# Substitutions in a minibinder against a chalcone isomerase domain protein

The target was a chalcone isomerase domain-containing protein from Pseudomonadota. Its binding site comprised a strand and loop bearing aromatic and basic side chains, together with neighbouring helices. The binder was a 63-residue design with two helices and a C-terminal tail.

Target sequence: MITSTSVRKAALIAALLAVPGLHAAEVAGVKVADTVRVGSSDLVLNGAGLRSKFFIKVYVGALYVGQKATTPAAIYDSPQPRRMVMRMMRDLDSDALNSALDDGLKNNNTPTEMAGLKTQADQLRAIMKGIGKAREGDTIGIDFSADGVAVSQNGEARGKVAGAGFAKALLKVWLGDEPVDASLKKALLGS

Starting binder: SEEEELEEAQKEYALLSLIIQYKLIVKAIKNSNGSAESLEKIKDMMDQFKSDAKDFKKLKYIF

Backbone model:
Amino acid sequence: MITSTSVRKAALIAALLAVPGLHAAEVAGVKVADTVRVGSSDLVLNGAGLRSKFFIKVYVGALYVGQKATTPAAIYDSPQPRRMVMRMMRDLDSDALNSALDDGLKNNNTPTEMAGLKTQADQLRAIMKGIGKAREGDTIGIDFSADGVAVSQNGEARGKVAGAGFAKALLKVWLGDEPVDASLKKALLGS
Amino acid sequence: SEEEELEEAQKEYALLSLIIQYKLIVKAIKNSNGSAESLEKIKDMMDQFKSDAKDFKKLKYIF
């Protein structure tokens, strides 16, 4: 006769192994959560991918949205909270971060749009400069909402830039027609 | 200096990476059967090469 203790241990192990929805995607050895909570909103992973330069892994990017989408406009025109997560796979100083963001903004927004967003772009540059160096293992988060953009480093708030127009312009760095990384864009969109 | 030697090594590595990427693109073109899948992979490789070449040309922001 099997003791009740043995049956309970087996049931606990099976329950732990059978917990549905506790799946994490894995990219380049980095576990990526399927869901996150941003304020009062529960967001789902739209996609995750690797940014590489010269065969060097720079960061794993993960995009979280209220409702999965496969087109860029469905994401950067969304009224819902969205989060871009960058899990750093190497050190990257603020000059490199700002250069990539500046190039991405210029490449994906018209000169007139950029002129109208100069103050907001300068504010983002200052926030990233205040972070200094993003170190390997750091998580840089960017939250997008109707209020604008909020930047965090390892869960600590680093600054905010007001304006829904800037939130859209900044999302185009990853999702625009000239994305910072074409392979990453495909991955963020679920490919 | 030690810092200058590191920067020079990083530039040499980046250049080697570009040479290898170029050779891999050529190989993929030669081996392509013309399928949409093979052409899409070639496009992805070219996009990566263009992006890396742009960053190498800047020199300041390679790594």

All structures, and all judgments of whether binding rose, fell or held, were computed rather than measured.

In the starting model, the binder's first helix lay against the target's Phe54, Phe55 and Ile56. Its second helix met the target's Ser52, Lys53, Phe54, Ala182 and Lys186, and its tail reached the target helix bearing Ala96 and Ser99. Each variant was built on, and compared with, the best design so far, called the incumbent.

## Q48I

Q48I was scored, and the predicted verdict was a large loss. The binder's Gln48, in the second helix, had hydrogen-bonded to the backbone of the target's Ser52. Isoleucine's side chain cannot make that bond, which plausibly explains why the variant had no reliable docked position.

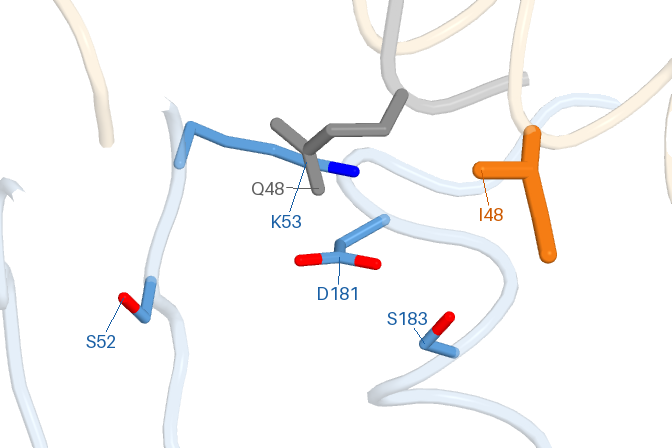
Q48I near the target's Ser52, Lys53 and Asp181, with the old side chain gray, the new one orange and target residues blue. Here and below, any dashes link polar atoms that lie close in one sampled model; the discussion ignores those that don't recur across predictions.

## S17T, L18Q and K54E

For the variant with S17T, L18Q and K54E, predicted affinity declined sharply. No dependable complex emerged. The binder's Ser17 had bonded to the backbone of the target's Phe54 and packed against Phe54 and Phe55, while the binder's Leu18 also rested on Phe54. A branched threonine or polar glutamine might fit this aromatic patch poorly. The binder's Lys54 had only grazed the target's Asn107, but none of the substitutions could be blamed individually.

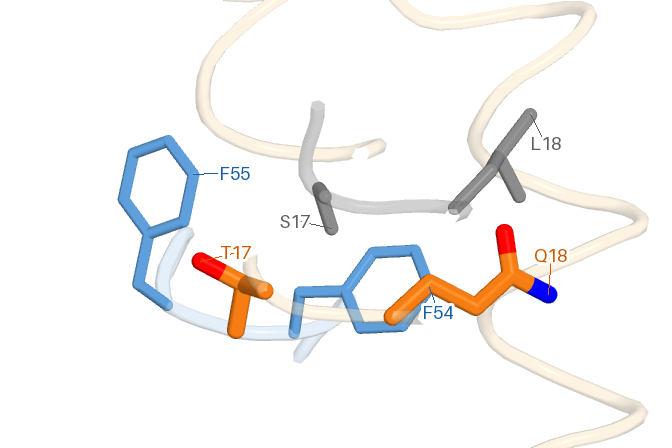
S17T and L18Q beside the target's Phe54 and Phe55.

## L16K

Carrying L16K, the binder was predicted to be stronger than the incumbent. Neither leucine nor lysine at this first-helix position touched the target consistently, and the binder's Tyr13 lost its hydrogen bond to the backbone of the target's Phe54. The contacts therefore did not explain the gain. L16K was carried forward.

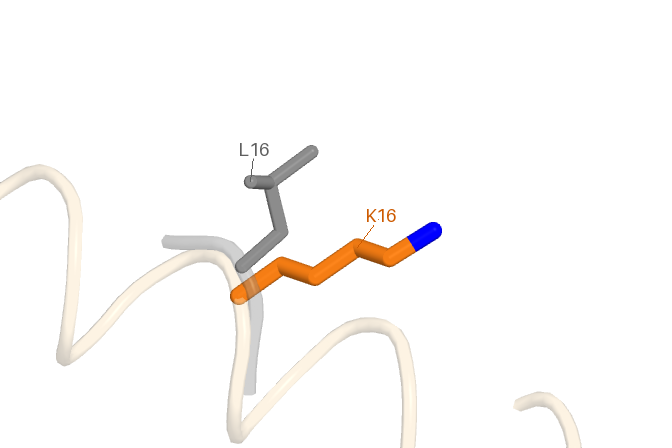
L16K, with no target residue close enough to be drawn.

## A14Q, A36E and F63Q

Incorporating A14Q, A36E and F63Q was expected to reduce affinity greatly. The binder's Ala14 had packed on the target's Phe54, and its terminal Phe63 had made a backbone hydrogen bond to the target's Arg90. The binder's Ala36, early in the second helix, had no lasting contact. The variant could not be placed with confidence, leaving the cause open.

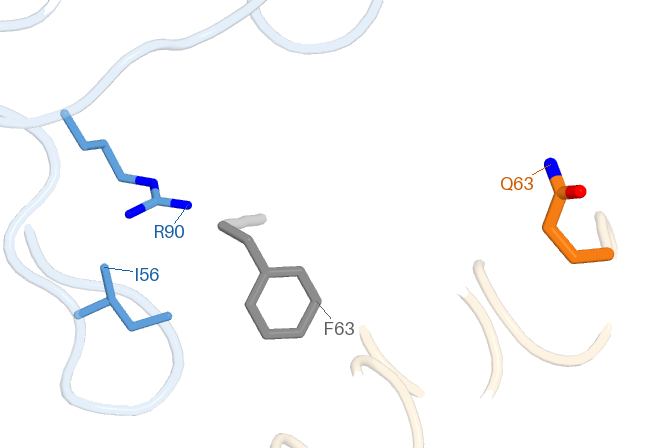
F63Q near the target's Ile56 and Arg90, with the variant laid onto the earlier pose.

## A14Q and F63Q

Scoring A14Q with F63Q gave a predicted gain. The binder's Gln14 still packed on the target's Phe54. Its Gln63 gave up the bond to the target's Arg90, instead packing on Ala96 and Ala100 and hydrogen-bonding to Ser99, a small, partly polar surface that suits an amide. The binder's Tyr13 also regained its backbone bond.

The pair was carried forward, with the credit shared. The preceding variant differed only by A36E, so that substitution accounted for its loss, for reasons the contacts did not reveal.

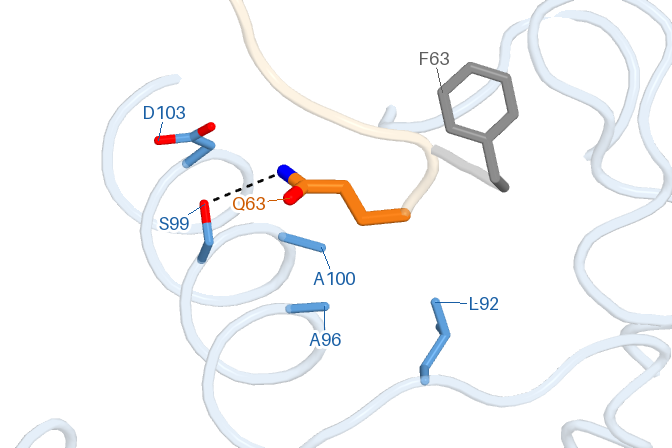
F63Q near the target's Ala96, Ser99 and Ala100, with the old binder laid onto the new pose.

## Q14L, L24H and Q48N

With Q14L, L24H and Q48N, modelled affinity fell steeply. The binder's Gln14 had lain against the target's Phe54, and its Leu24 had brushed Phe55. Asparagine kept an amide at binder position 48 but was one carbon shorter, perhaps too short to reach the target's Ser52. With several substitutions and no trustworthy pose, this remained an inference.

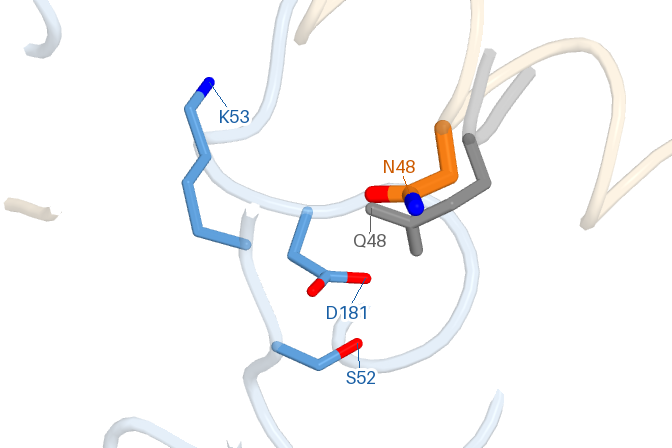
Q48N near the target's Ser52, Lys53 and Asp181.

## I20L, D55P and K60E

Carrying I20L, D55P and K60E, the binder was predicted to be far weaker. The binder's Ile20 had packed on the target's Phe55, while its Asp55 and Lys60 had formed salt bridges with the target's Lys53 and Asp103, respectively. Proline removed one charge and could distort the second helix, and glutamate reversed the other charge. Either might explain why no convincing complex formed, although I20L was not cleared.

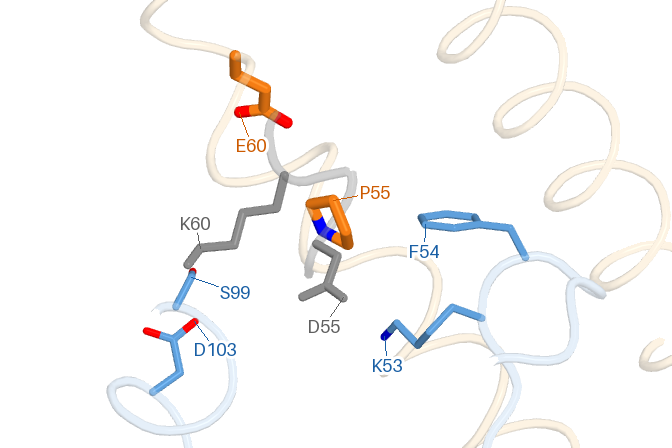
D55P and K60E near the target's Lys53, Phe54 and Asp103, with the variant laid onto the earlier pose.

## Q21R, D44E and F56M

Introducing Q21R, D44E and F56M was expected to cut affinity severely. The binder's Gln21 and Phe56 had packed on the target's Phe55 and Phe54, respectively, and its Asp44 had paired with the target's Lys186. Glutamate preserved that charge, whereas arginine added a bulky cation and methionine removed an aromatic ring. Disturbed packing was thus a reasonable suspect, but the pose was too uncertain to tell.

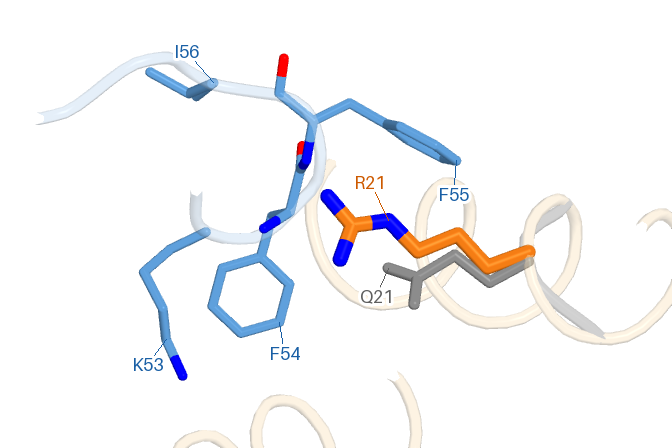
Q21R near the target's Phe54 and Phe55, with the variant laid onto the earlier pose.

## Q14A, A53S and I62T

Q14A, A53S and I62T were scored together as a large predicted loss. The binder's restored Ala14 still touched the target's Phe54, and binder position 53 made no steady contact with either side chain. In the tail, Ile62 had packed against the target's Lys53, Phe54, Ile56 and Arg90, and the smaller, polar threonine held none of these. The binder's Ser51 also lost its backbone bond to the target's Lys53. Lost hydrophobic packing seemed the likeliest cause.

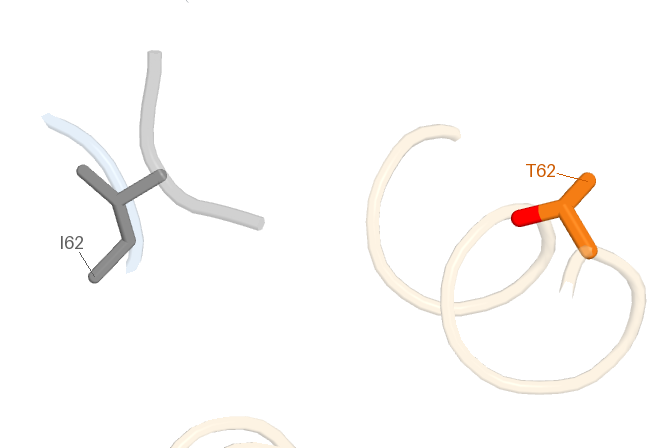
I62T, with the old binder laid onto the new pose and no target residue close enough to be drawn.

## S35D and D47E

For the variant with S35D and D47E, computed affinity declined. Binder position 35, in the loop between the helices, stayed clear of the target, and the binder's Glu47 packed on the target's Ala182 just as aspartate had. These contacts offered no explanation.

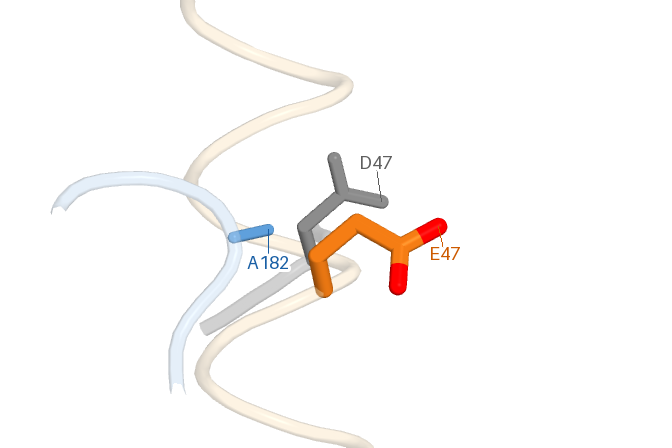
D47E beside the target's Ala182.

## Y13F

Carrying Y13F, the binder was predicted to be about as strong as the incumbent. Without its hydroxyl, binder residue 13 lost its hydrogen bond and packing with the target's Phe54, but the ring stayed on the target's Ile56. The bond was apparently dispensable. The incumbent was retained.

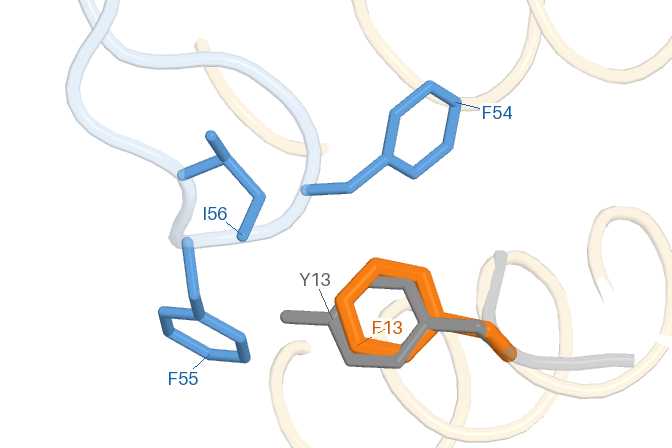
Y13F near the target's Phe54, Phe55 and Ile56.

## E7K and D47E

Incorporating E7K and D47E was not expected to alter affinity appreciably, and the incumbent stayed. Binder position 7 had no stable contact with either charge, and Glu47 again rested on the target's Ala182. This pointed to S35D as the earlier liability, unless E7K was masking a cost of D47E.

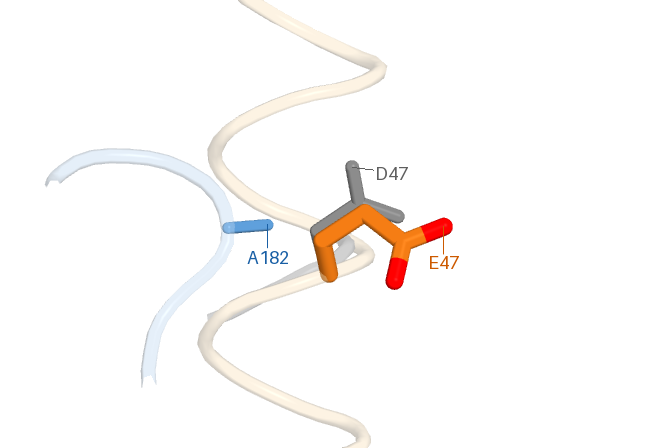
D47E next to the target's Ala182.

## F56L and I62P

When F56L and I62P were scored, the predicted verdict was a loss. The binder's Leu56 scarcely reached the target's Phe54, where phenylalanine had packed. Its Pro62, like threonine before it, lost all of isoleucine's steady contacts. Both substitutions thinned the hydrophobic cover around the target's Phe54, and either could have been responsible.

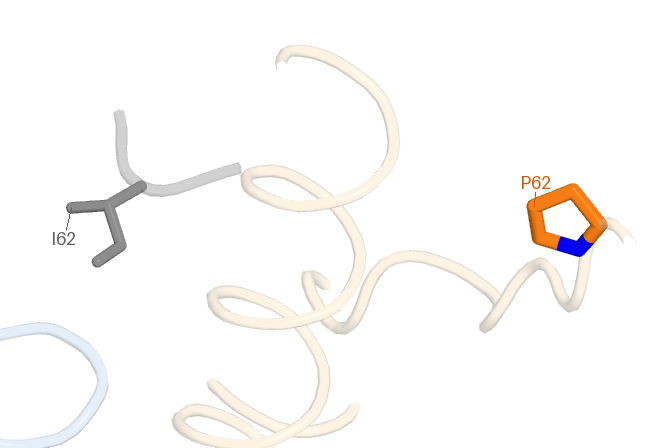
I62P, with the old binder laid onto the new pose and no target residue near enough to be drawn.

## Y13F, I29L and L59G

For the variant with Y13F, I29L and L59G, predicted affinity improved. The binder's Phe13 again kept only its packing on the target's Ile56, and binder positions 29 and 59 made no steady contact before or after. Elsewhere, the binder's Ile62 gained a backbone hydrogen bond to the target's Arg90.

Because Y13F alone had been neutral, the gain probably involved I29L or L59G. Glycine may have let the tail settle differently, but this was not isolated. All three were carried forward.

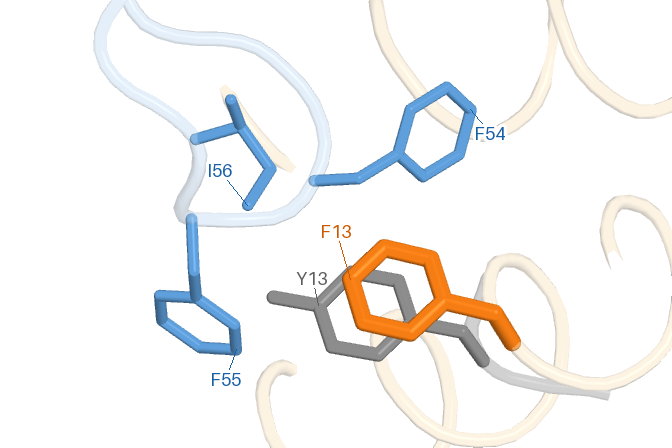
Y13F beside the target's Phe54, Phe55 and Ile56.

## Q48E

Carrying Q48E, the binder was predicted to be weaker than the incumbent. Its Glu48 made only glancing contact with the target's Ser52, and its Asp47 no longer packed on the target's Ala182. Glutamate matches glutamine in length but lacks the amide's hydrogen-bond donor. Together with the isoleucine and asparagine variants, this suggested that both reach and an amide mattered.

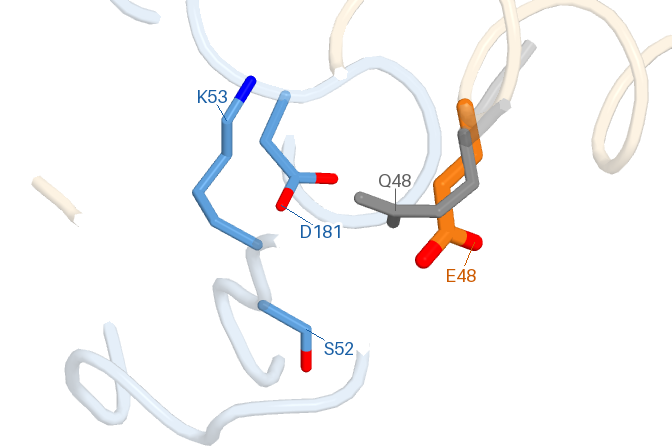
Q48E near the target's Ser52, Lys53 and Asp181.

## F13M, K60D and Q63H

Incorporating F13M, K60D and Q63H was expected to reduce affinity. The binder's Met13 still packed on the target's Ile56. Its Asp60 lost lysine's salt bridge to the target's Asp103 and hydrogen bond to Ser99. Its His63 kept a backbone bond to the target's Arg51 and packing on Ala96 and Ala100, but also lost the bond to Ser99.

The binder's Lys58 picked up the salt bridge to the target's Asp103, while its Leu24 and Asp47 lost their packing. Weaker polar anchoring of the tail was a plausible cause, though no substitution was tested alone.

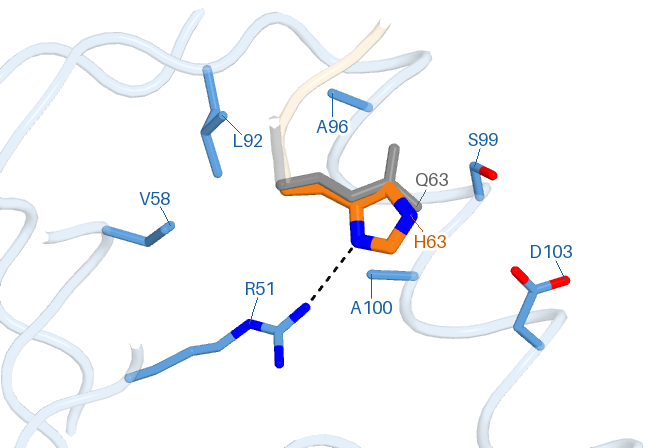
Q63H near the target's Arg51, Ala96, Ser99 and Ala100.

## The final design

The best design came from the Y13F, I29L and L59G variant, which also inherited L16K, A14Q and F63Q. It was predicted to bind far better than the start, with a confidently modelled interface.

Final binder: SEEEELEEAQKEFQLKSLIIQYKLIVKALKNSNGSAESLEKIKDMMDQFKSDAKDFKKGKYIQ

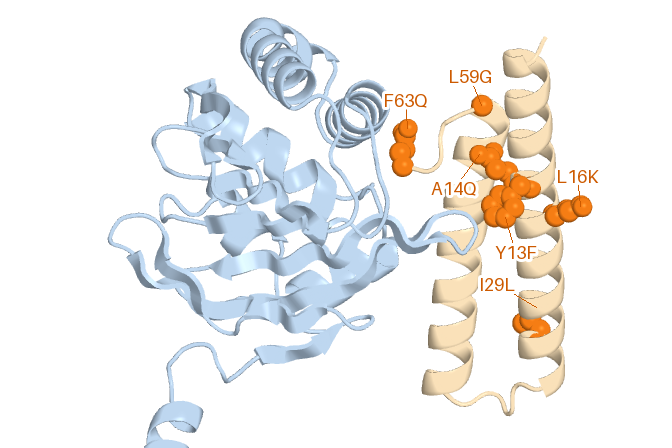
The final complex, with the target pale blue, the binder pale orange and side chains that differ from the start as orange spheres.

## What this target wants from a binder

The predictions favored close packing around the target's Phe54, Phe55 and Ile56, supplied chiefly by the binder's Phe13, Leu18, Ile20, Gln21, Phe56 and Ile62, with the small Ser17 bonding to the target's backbone. Binder position 13 did not need a hydroxyl.

Polar contacts bordered this patch. The clearest preference was for the binder's Gln48, bonded to the target's Ser52. The best model also paired the binder's Asp52 and Asp55 with the target's Lys53, and its Glu40 and Asp44 with the target's Lys186. In the tail, Lys60 met the target's Asp103, while Gln63 bonded to the target's Ser99.

The predictions disfavored replacing the binder's Gln48 or introducing A36E. On the less certain evidence of combined substitutions, they also disfavored threonine or proline at binder position 62, acids at 35 or 60, proline at 55 and loss of the ring at 56. Positions without steady contacts could still shift predicted binding in either direction, as L16K and A36E showed.